# Antibody variants against a Jeongeupia head-tail joining protein

The binder covers a surface made mostly of strands and loops on the head-tail joining protein from Jeongeupia. This surface offers exposed backbone, small nonpolar patches, and a scattering of aspartates and arginines. The binder is an antibody Fv, whose heavy and light chains each have three variable loops, or CDRs.

Target sequence: MGSPADRHLYGSLRSLLRTFGEPAVLDDGTVIRVLFDAPVKLEGLPGGISLVDNLPTARYRLADLPAGTTTLHRRLITLRGQTWLVANVEPGDDGTERAQLGVRS

Starting design: VH: EVQLQQSGAELVRPGASVKLSCKASGYTDNKFSIHWVKQTPVHGLEWIGAINMDDDLTVYNQKFKGKATLTADISSTTAYMELRSLTSEDSAVYFCISKKGGTYFDYWGQGTTLTVSS VL: DIVMTQSPSSLAVSAGEKVTLSCKSSQSLFSSSRQKNYLAWYQQKPGLSPTLLIYWASTRASGVPDRFTGSGSGTDFTLTITSVQAEDLAVYYCKQFLSLWTFGGGTKLEIK

Computed backbone of the complex, before any changes:
């Protein structure tokens, strides 16, 4: 356990997940809280076609993952009534993981 | 050893509500989920939803939103399902199932028979 | 939603016979990223709760006898019981767990 500031930071993140977190169902039936962020759709590019610029993302605490699970990379999760592939992950410096959510193959 | 004890059979009138319980024992922490399933002869087994016993987070089958409400009393390690506006179509056996992450084992309660009007 | 279809709805066999139960899904249950099929089989004996037999389409749960074998991939799955025994009298359900849970309608197995 780090300094008092580190303890405060972790408490703030837990509060944010409690207030704004949504349920995601993991492929082992576990339910965890995630912060979901939808992609921004780009319009008006040359050629007249709308493009999805970024994949949706989900951010969650590593401490909320099941025992023996250190990452959700390549796992399937169900969120907002859709099943997503965790295509890529980026570790946070705050004990979180941010997943980029793709269409399952 | 994990065990789920469900509340006893219920006989209720149409239009009423009922609250079914599922008490878990044998876990050393509350990091598990309770799922609920409805069984009828016509439709077989249907998943209703789940609740995380750690923080009360719920997820529902769209079909059962508005019919079922899942809650938990974390201090007694007991999950509840309330069914409202009962009709004869709600007559069924209801199971609770516990899921601990990191495994694919599940533990089923003994089932609760609900009979709406006869 | 993923629809699960089981066949036959019922069958009766003599003890010692081999049986094959079919389960088909409306969508592929195979994940190339996990190299796994999200399919489970359950056994429900009369008056009892379902119990898990097979997960990942072919992995036996702890304590399940060798005579129970799961196979198949994608949309077509099979539960095979070699040398059926009297205690195998049950309804057998398949379940997809890729997108929440959906169960098949069940197959009732009777022993003559």
């Amino acid at each position: 356990m780090g300094s008092p500031a580190d303890r405060h930071l972790y408490g703030s993140l837990r509060s944010l997940l409690r207030t704004f977190g949504e349920p995601a169902v993991l492929d082992d039936g576990t339910v965890i809280r995630v912060l979901f962020d939808a992609p921004v759709k780009l319009e008006g590019l040359p050629g007249g076609i709308s493009l999805v610029d970024n994949l949706p993302t989900a951010r969650y605490r590593l401490a909320d993952l099941p025992a023996g699970t250190t990452t959700l990379h390549r796992r399937l999760i169900t969120l907002r009534g859709q099943t997503w592939l965790v295509a890529n992950v980026e570790p946070g410096d705050d004990g979180t993981e941010r997943a980029q959510l793709g269409v399952r193959s | 050893e994990v065990q789920l004890q469900q509340s006893g059979a219920e006989l209720v009138r149409p239009g009423a509500s009922v609250k079914l319980s599922c008490k878990a024992s044998g876990y050393t922490d509350n990091k598990f989920s309770i799922h609920w399933v409805k069984q009828t002869p016509v439709h077989g087994l249907e998943w209703i939803g789940a609740i995380n016993m750690d923080d009360d987070l719920t997820v529902y089958n769209q079909k059962f939103k508005g019919k079922a409400t899942l809650t938990a009393d974390i201090s007694s390690t007991t999950a509840y399902m309330e069914l409202r506006s009962l009709t004869s179509e709600d007559s069924a056996v209801y199971f609770c199932i516990s899921k601990k992450g990191g495994t694919y084992f599940d533990y089923w309660g003994q089932g609760t028979t609900l009979t709406v009007s006869s | 939603d993923i629809v699960m279809t089981q066949s036959p709805s019922s069958l009766a066999v003599s003890a010692g016979e081999k049986v094959t139960l079919s389960c088909k899904s409306s969508q592929s249950l195979f994940s190339s990223s996990r190299q796994k099929n999200y399919l489970a089989w359950y056994q429900q004996k009369p008056g009892l709760s379902p119990t898990l037999l097979i997960y990942w389409a072919s992995t036996r749960a702890s304590g399940v006898p060798d005579r129970f074998t799961g196979s198949g991939s994608g949309t077509d799955f099979t539960l095979t019981i070699t040398s059926v025994q009297a205690e195998d009298l049950a309804v057998y359900y398949c379940k997809q767990f890729l997108s929440l849970w959906t169960f098949g309608g069940g197959t009732k197995l009777e022993i003559k």

All structures and outcomes here come from comparing computer predictions, and none is measured. Each trial makes one swap in the incumbent, the best design so far. Binder residues are labelled heavy or light, and numbering runs sequentially along each chain instead of following an antibody convention.

## Trial 1: light Leu100 to Gly

Swapping light Leu100 to Gly is expected to give a much weaker binder. In CDR-L3, the leucine rests against Val25 and Thr78 on the target's strands. With glycine, the model cannot place the antibody reliably, so there are no new contacts to interpret. Losing the side chain probably removes useful nonpolar packing and may also loosen the loop. The starting design remains the incumbent.

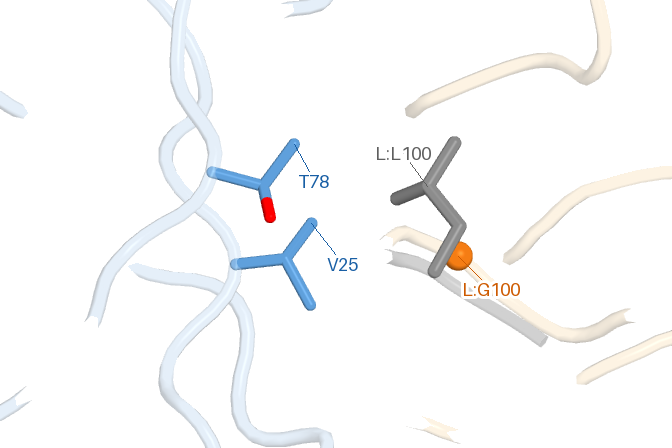
Light Leu100 to Gly, with the old side chain in gray, the new residue in orange, and target Val25 and Thr78 in blue. Dashes in these pictures mark polar contacts in a single prediction; the discussion ignores those that don't recur across predictions.

## Trial 2: heavy Ser33 to Thr

With heavy Ser33 to Thr, the modelled interaction gets much stronger. Serine in CDR-H1 only grazes target Gly29, Thr30 and Val31. Threonine settles against target Thr30 and Val31 and hydrogen-bonds to the latter's backbone, while heavy Lys99 gains contact with target Gly29. The added methyl group plausibly fills a gap and orients the hydroxyl toward the strand. This variant becomes the incumbent.

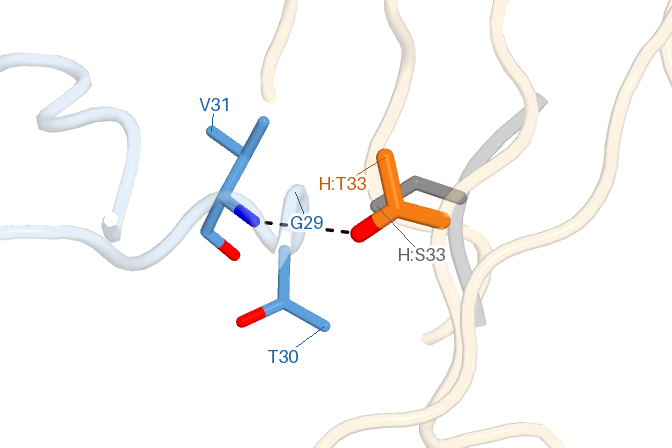
Heavy Ser33 to Thr beside target Gly29, Thr30 and Val31.

## Trial 3: heavy Leu57 to Glu

Heavy Leu57 to Glu is strongly disfavored by the calculation. This CDR-H2 leucine lies across target Pro23, Val31, Ile32 and Arg33. Glutamate loses target Ile32 and forms a salt bridge with target Arg33, while heavy Asp55 loses its own bridge to that arginine. The swap seems merely to move a charge pair, at the price of putting a carboxylate on a nonpolar patch. Leucine stays.

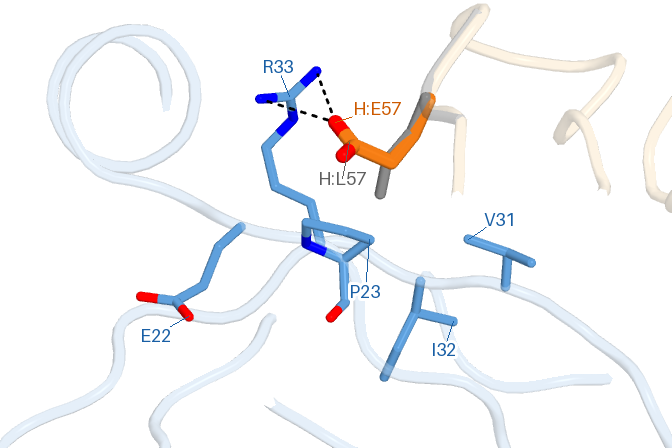
Heavy Leu57 to Glu among target Pro23, Val31, Ile32 and Arg33.

## Trial 4: light Ser99 to Tyr

Changing light Ser99 to Tyr is expected to hurt. The CDR-L3 serine hydrogen-bonds to target Thr83. Tyrosine instead leans on target Thr78, Gly81 and Gln82 and bonds to that glycine's backbone. The backbone of light Leu98 picks up a hydrogen bond to target Thr83, but light Leu100 loses target Val25. Fitting the large ring may disturb the loop's seating, and the swap is dropped.

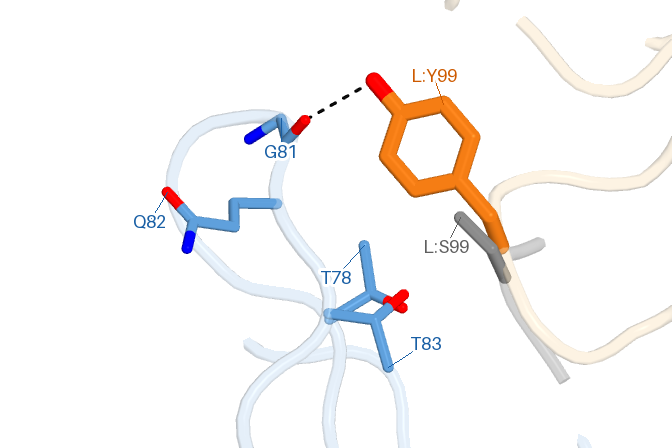
Light Ser99 to Tyr with target Thr78, Gly81, Gln82 and Thr83.

## Trial 5: heavy Leu57 to Asp

Heavy Leu57 to Asp leaves the design far less likely to bind, by the model. Of the leucine's partners, aspartate keeps only target Arg33, and its salt bridge again replaces that of heavy Asp55. Both acids fare badly, which suggests that nonpolar coverage of target Pro23, Val31 and Ile32 matters more here than matching the nearby charge. The incumbent holds.

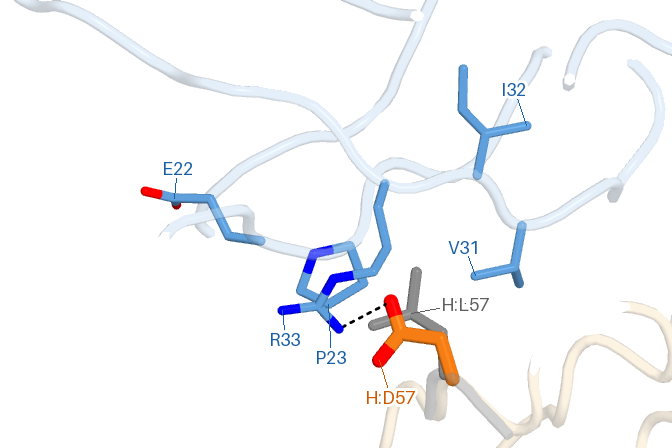
Heavy Leu57 to Asp near target Pro23, Val31, Ile32 and Arg33.

## Trial 6: heavy Lys99 to Thr

On changing heavy Lys99 to Thr, the modelled interaction gets weaker. The CDR-H3 lysine presses against target Gly29, whereas threonine hardly reaches target Asp28 or Gly29. Heavy Tyr104 gains a hydrogen bond to target Asp27, but heavy Thr33 loses its bond to the target Val31 backbone and heavy Asp55 loses its salt bridge. A short polar side chain may support this region poorly, so lysine is retained.

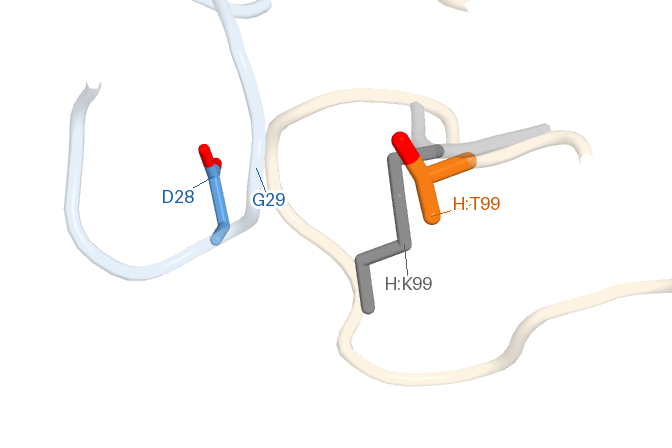
Heavy Lys99 to Thr next to target Asp28 and Gly29.

## Trial 7: heavy Lys99 to Val

Heavy Lys99 to Val is favored by the calculation. Valine preserves the contact with target Gly29, and elsewhere light Gln27 gains a hydrogen bond to target Arg104. Valine resembles threonine in shape but carries a methyl in place of the hydroxyl. The position therefore seems to suit a nonpolar surface, which lysine's hydrocarbon stem partly supplies. The new incumbent carries both heavy Thr33 and heavy Val99.

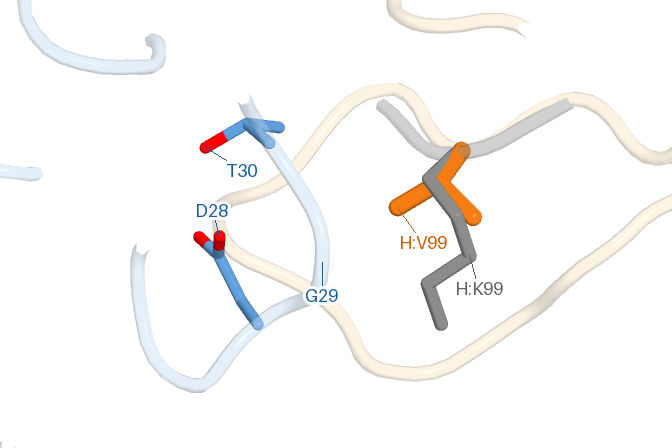
Heavy Lys99 to Val next to target Asp28, Gly29 and Thr30.

## Trial 8: light Ser99 to Tyr

Made in the updated incumbent, light Ser99 to Tyr is expected to produce a much weaker binder. Tyrosine again trades target Thr83 for Thr78, Gly81 and Gln82, and the light Leu98 backbone again bonds to target Thr83. This time the bond between light Gln27 and target Arg104 disappears. Losses in both backgrounds suggest that the ring is awkward here despite its added contacts. Serine stays.

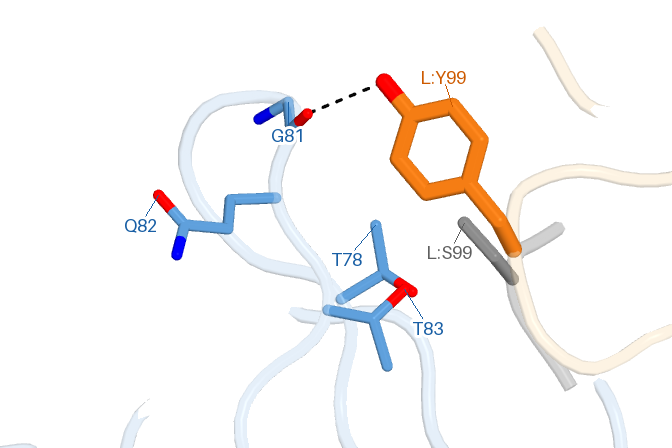
Light Ser99 to Tyr alongside target Thr78, Gly81, Gln82 and Thr83.

## Trial 9: heavy Tyr104 to His

Heavy Tyr104 to His is expected neither to help nor to hurt. The CDR-H3 tyrosine rests on target Asp28, while histidine finds no consistent partner. Light Ser99 also loses its hydrogen bond to target Thr83. Neither contact appears essential, so the tyrosine penalty at light position 99 probably involves more than losing that bond. The incumbent is unchanged.

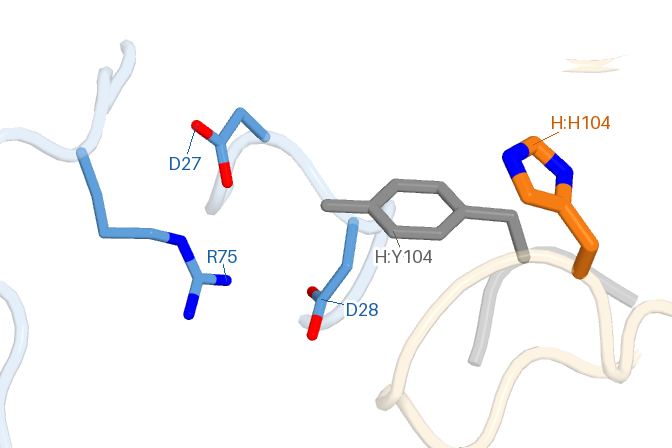
Heavy Tyr104 to His with target Asp27, Asp28 and Arg75.

## Trial 10: heavy Tyr104 to Lys

After heavy Tyr104 to Lys, the design is about as likely to bind, by the model. Lysine could in principle pair with target Asp28, which the tyrosine touches, but it makes no lasting contact. Hydrogen bonds from the heavy Gly102 backbone to target Asp28 and from light Ser99 to target Thr83 vanish, while light Leu98 gains contact with that threonine. The position looks tolerant, and the incumbent keeps tyrosine.

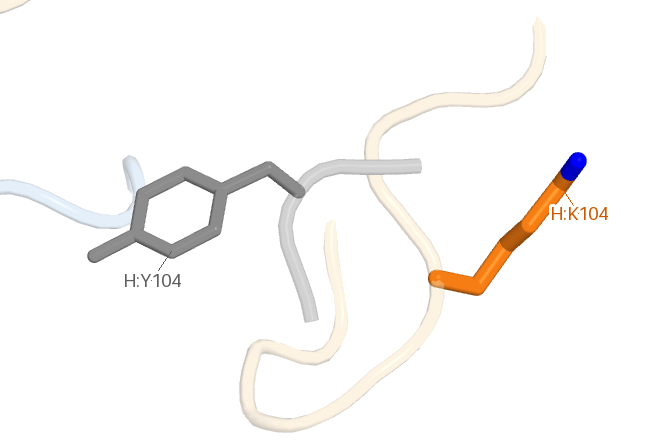
Heavy Tyr104 to Lys, with the old binder superimposed on the new pose and no target residue near enough to draw.

## Trial 11: light Arg34 to Lys

Light Arg34 to Lys leaves the modelled interaction about the same. In CDR-L1, arginine forms a salt bridge with target Asp27 and lies against the like-charged target Arg75. Lysine loses both the bridge and the packing yet remains near that positive charge. The contacts do not explain why this costs so little. Arginine is kept.

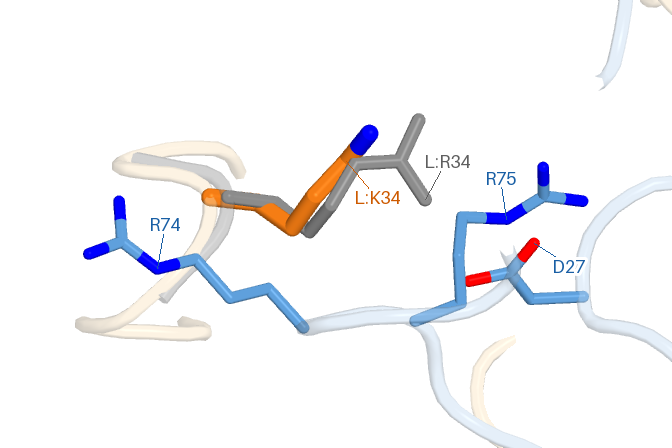
Light Arg34 to Lys near target Asp27, Arg74 and Arg75.

## Trial 12: heavy Thr33 to Asp

The swap of heavy Thr33 to Asp is disfavored by the calculation. Like threonine, aspartate touches target Val31 and hydrogen-bonds to its backbone, and it also contacts target Thr30. Heavy Val59 gains target Val31, and light Leu98 gains target Thr83. These contacts do not account for the decline, but partly burying a charge beside uncharged residues may be costly. Threonine stays.

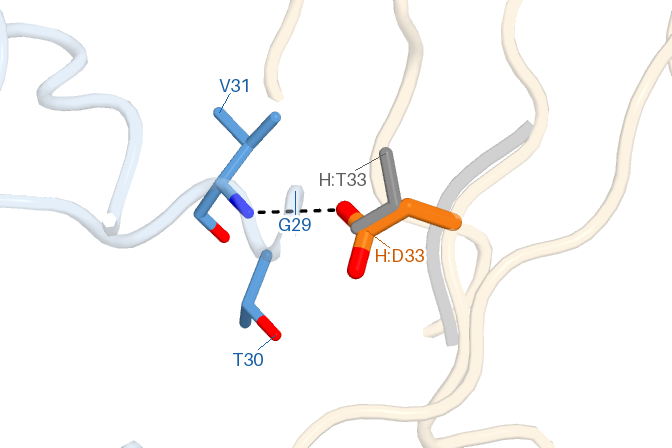
Heavy Thr33 to Asp beside target Gly29, Thr30 and Val31.

## Trial 13: heavy Thr103 to Ser

Heavy Thr103 to Ser is expected to give a comparable binder. Either side chain at this CDR-H3 position only skims target Asp28, so the methyl group probably contributes little. The hydrogen bond from light Ser99 to target Thr83 again drops out without evident cost. The swap is not carried forward.

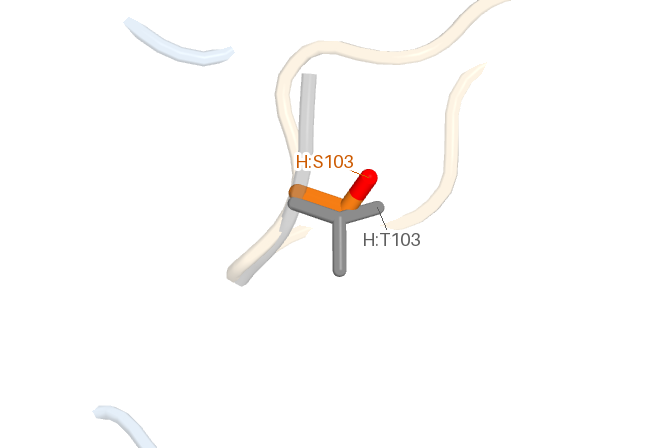
Heavy Thr103 to Ser, with no target residue close enough to be shown.

## Trial 14: heavy Gly101 to Gln

Changing heavy Gly101 to Gln makes the design less likely to bind, by the model. The CDR-H3 glycine sits at the fringe of target Asp28, Thr30 and Pro66. Glutamine makes fuller contact with the proline, but light Gln27 and light Ser99 lose their hydrogen bonds to target Arg104 and Thr83, respectively. Adding a side chain may restrict the loop or nudge the antibody's position. Glycine remains.

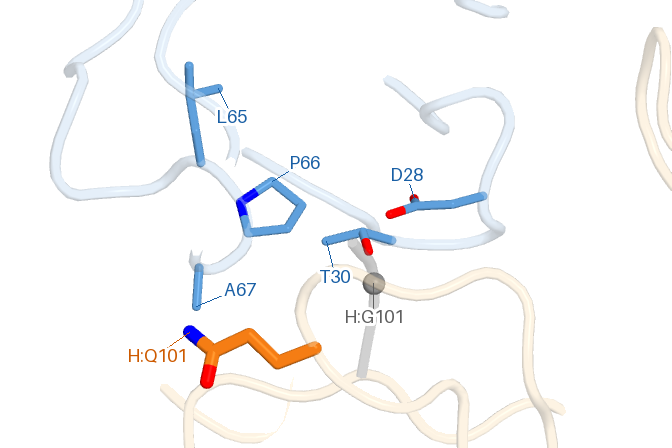
Heavy Gly101 to Gln among target Asp28, Thr30, Leu65, Pro66 and Ala67.

## Trial 15: heavy Asp55 to Trp

Heavy Asp55 to Trp is neither favored nor disfavored by the calculation. The CDR-H2 aspartate forms a salt bridge with target Arg33, whereas tryptophan lies against target Arg14, Arg18 and Arg33. Aromatic rings often sit well against arginine, so the new packing may offset the lost charge pair. The incumbent stands.

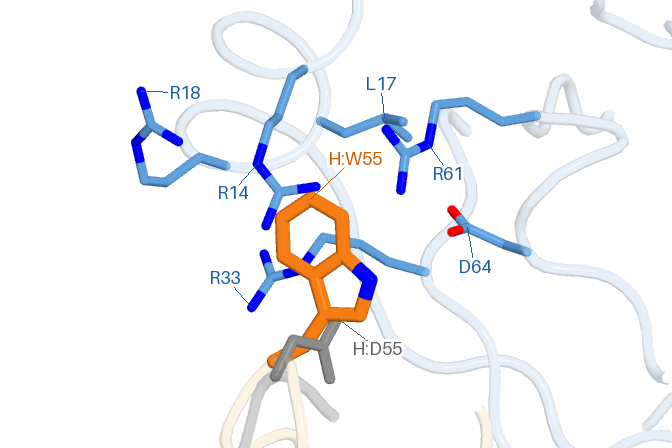
Heavy Asp55 to Trp with nearby target residues, including Arg14, Arg18 and Arg33.

## The highest-ranked design

The best design in the series is that of trial 7, combining heavy Ser33 to Thr with heavy Lys99 to Val. It is expected to be a much stronger binder than the start, and its interface is predicted with confidence.

Final design: VH: EVQLQQSGAELVRPGASVKLSCKASGYTDNKFTIHWVKQTPVHGLEWIGAINMDDDLTVYNQKFKGKATLTADISSTTAYMELRSLTSEDSAVYFCISVKGGTYFDYWGQGTTLTVSS VL: DIVMTQSPSSLAVSAGEKVTLSCKSSQSLFSSSRQKNYLAWYQQKPGLSPTLLIYWASTRASGVPDRFTGSGSGTDFTLTITSVQAEDLAVYYCKQFLSLWTFGGGTKLEIK

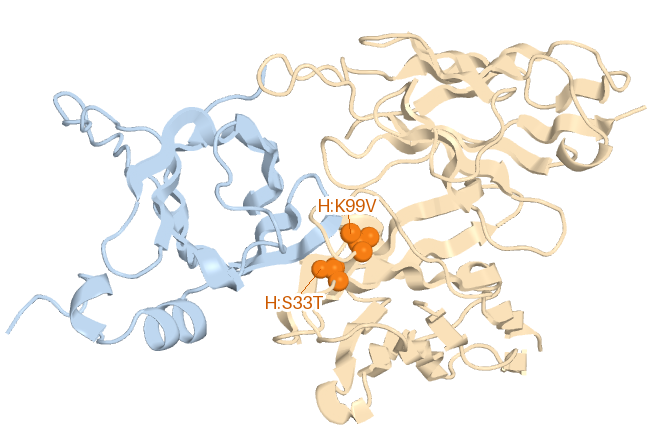
The whole final complex, with the target in pale blue, the binder in pale orange, and side chains that differ from the start as orange spheres.

## What this target wants from a binder

The predictions favor snug, uncharged side chains along target Gly29 to Ile32 and the neighboring strands. Among the residues tried, threonine is best at heavy position 33, where it combines packing with a bond to the target's backbone, and valine is best at heavy position 99, against target Gly29. Heavy Leu57 and light Leu100 appear to be nonpolar anchors, the first around target Pro23 and Val31 and the second on target Val25 and Thr78. Small residues are preferred at light position 99 and heavy position 101. Heavy His35, heavy Asn52 and light Tyr38 also hydrogen-bond to the target, although no swap tests their importance.

The calculations disfavor acids at heavy positions 33 and 57, threonine at heavy 99, glutamine at heavy 101, tyrosine at light 99 and glycine at light 100. They tolerate the swaps tried at heavy 55, 103 and 104 and at light 34. On this surface, the predictions favor preserving the nonpolar fit over adding a salt bridge or a larger side chain simply because it can reach the target.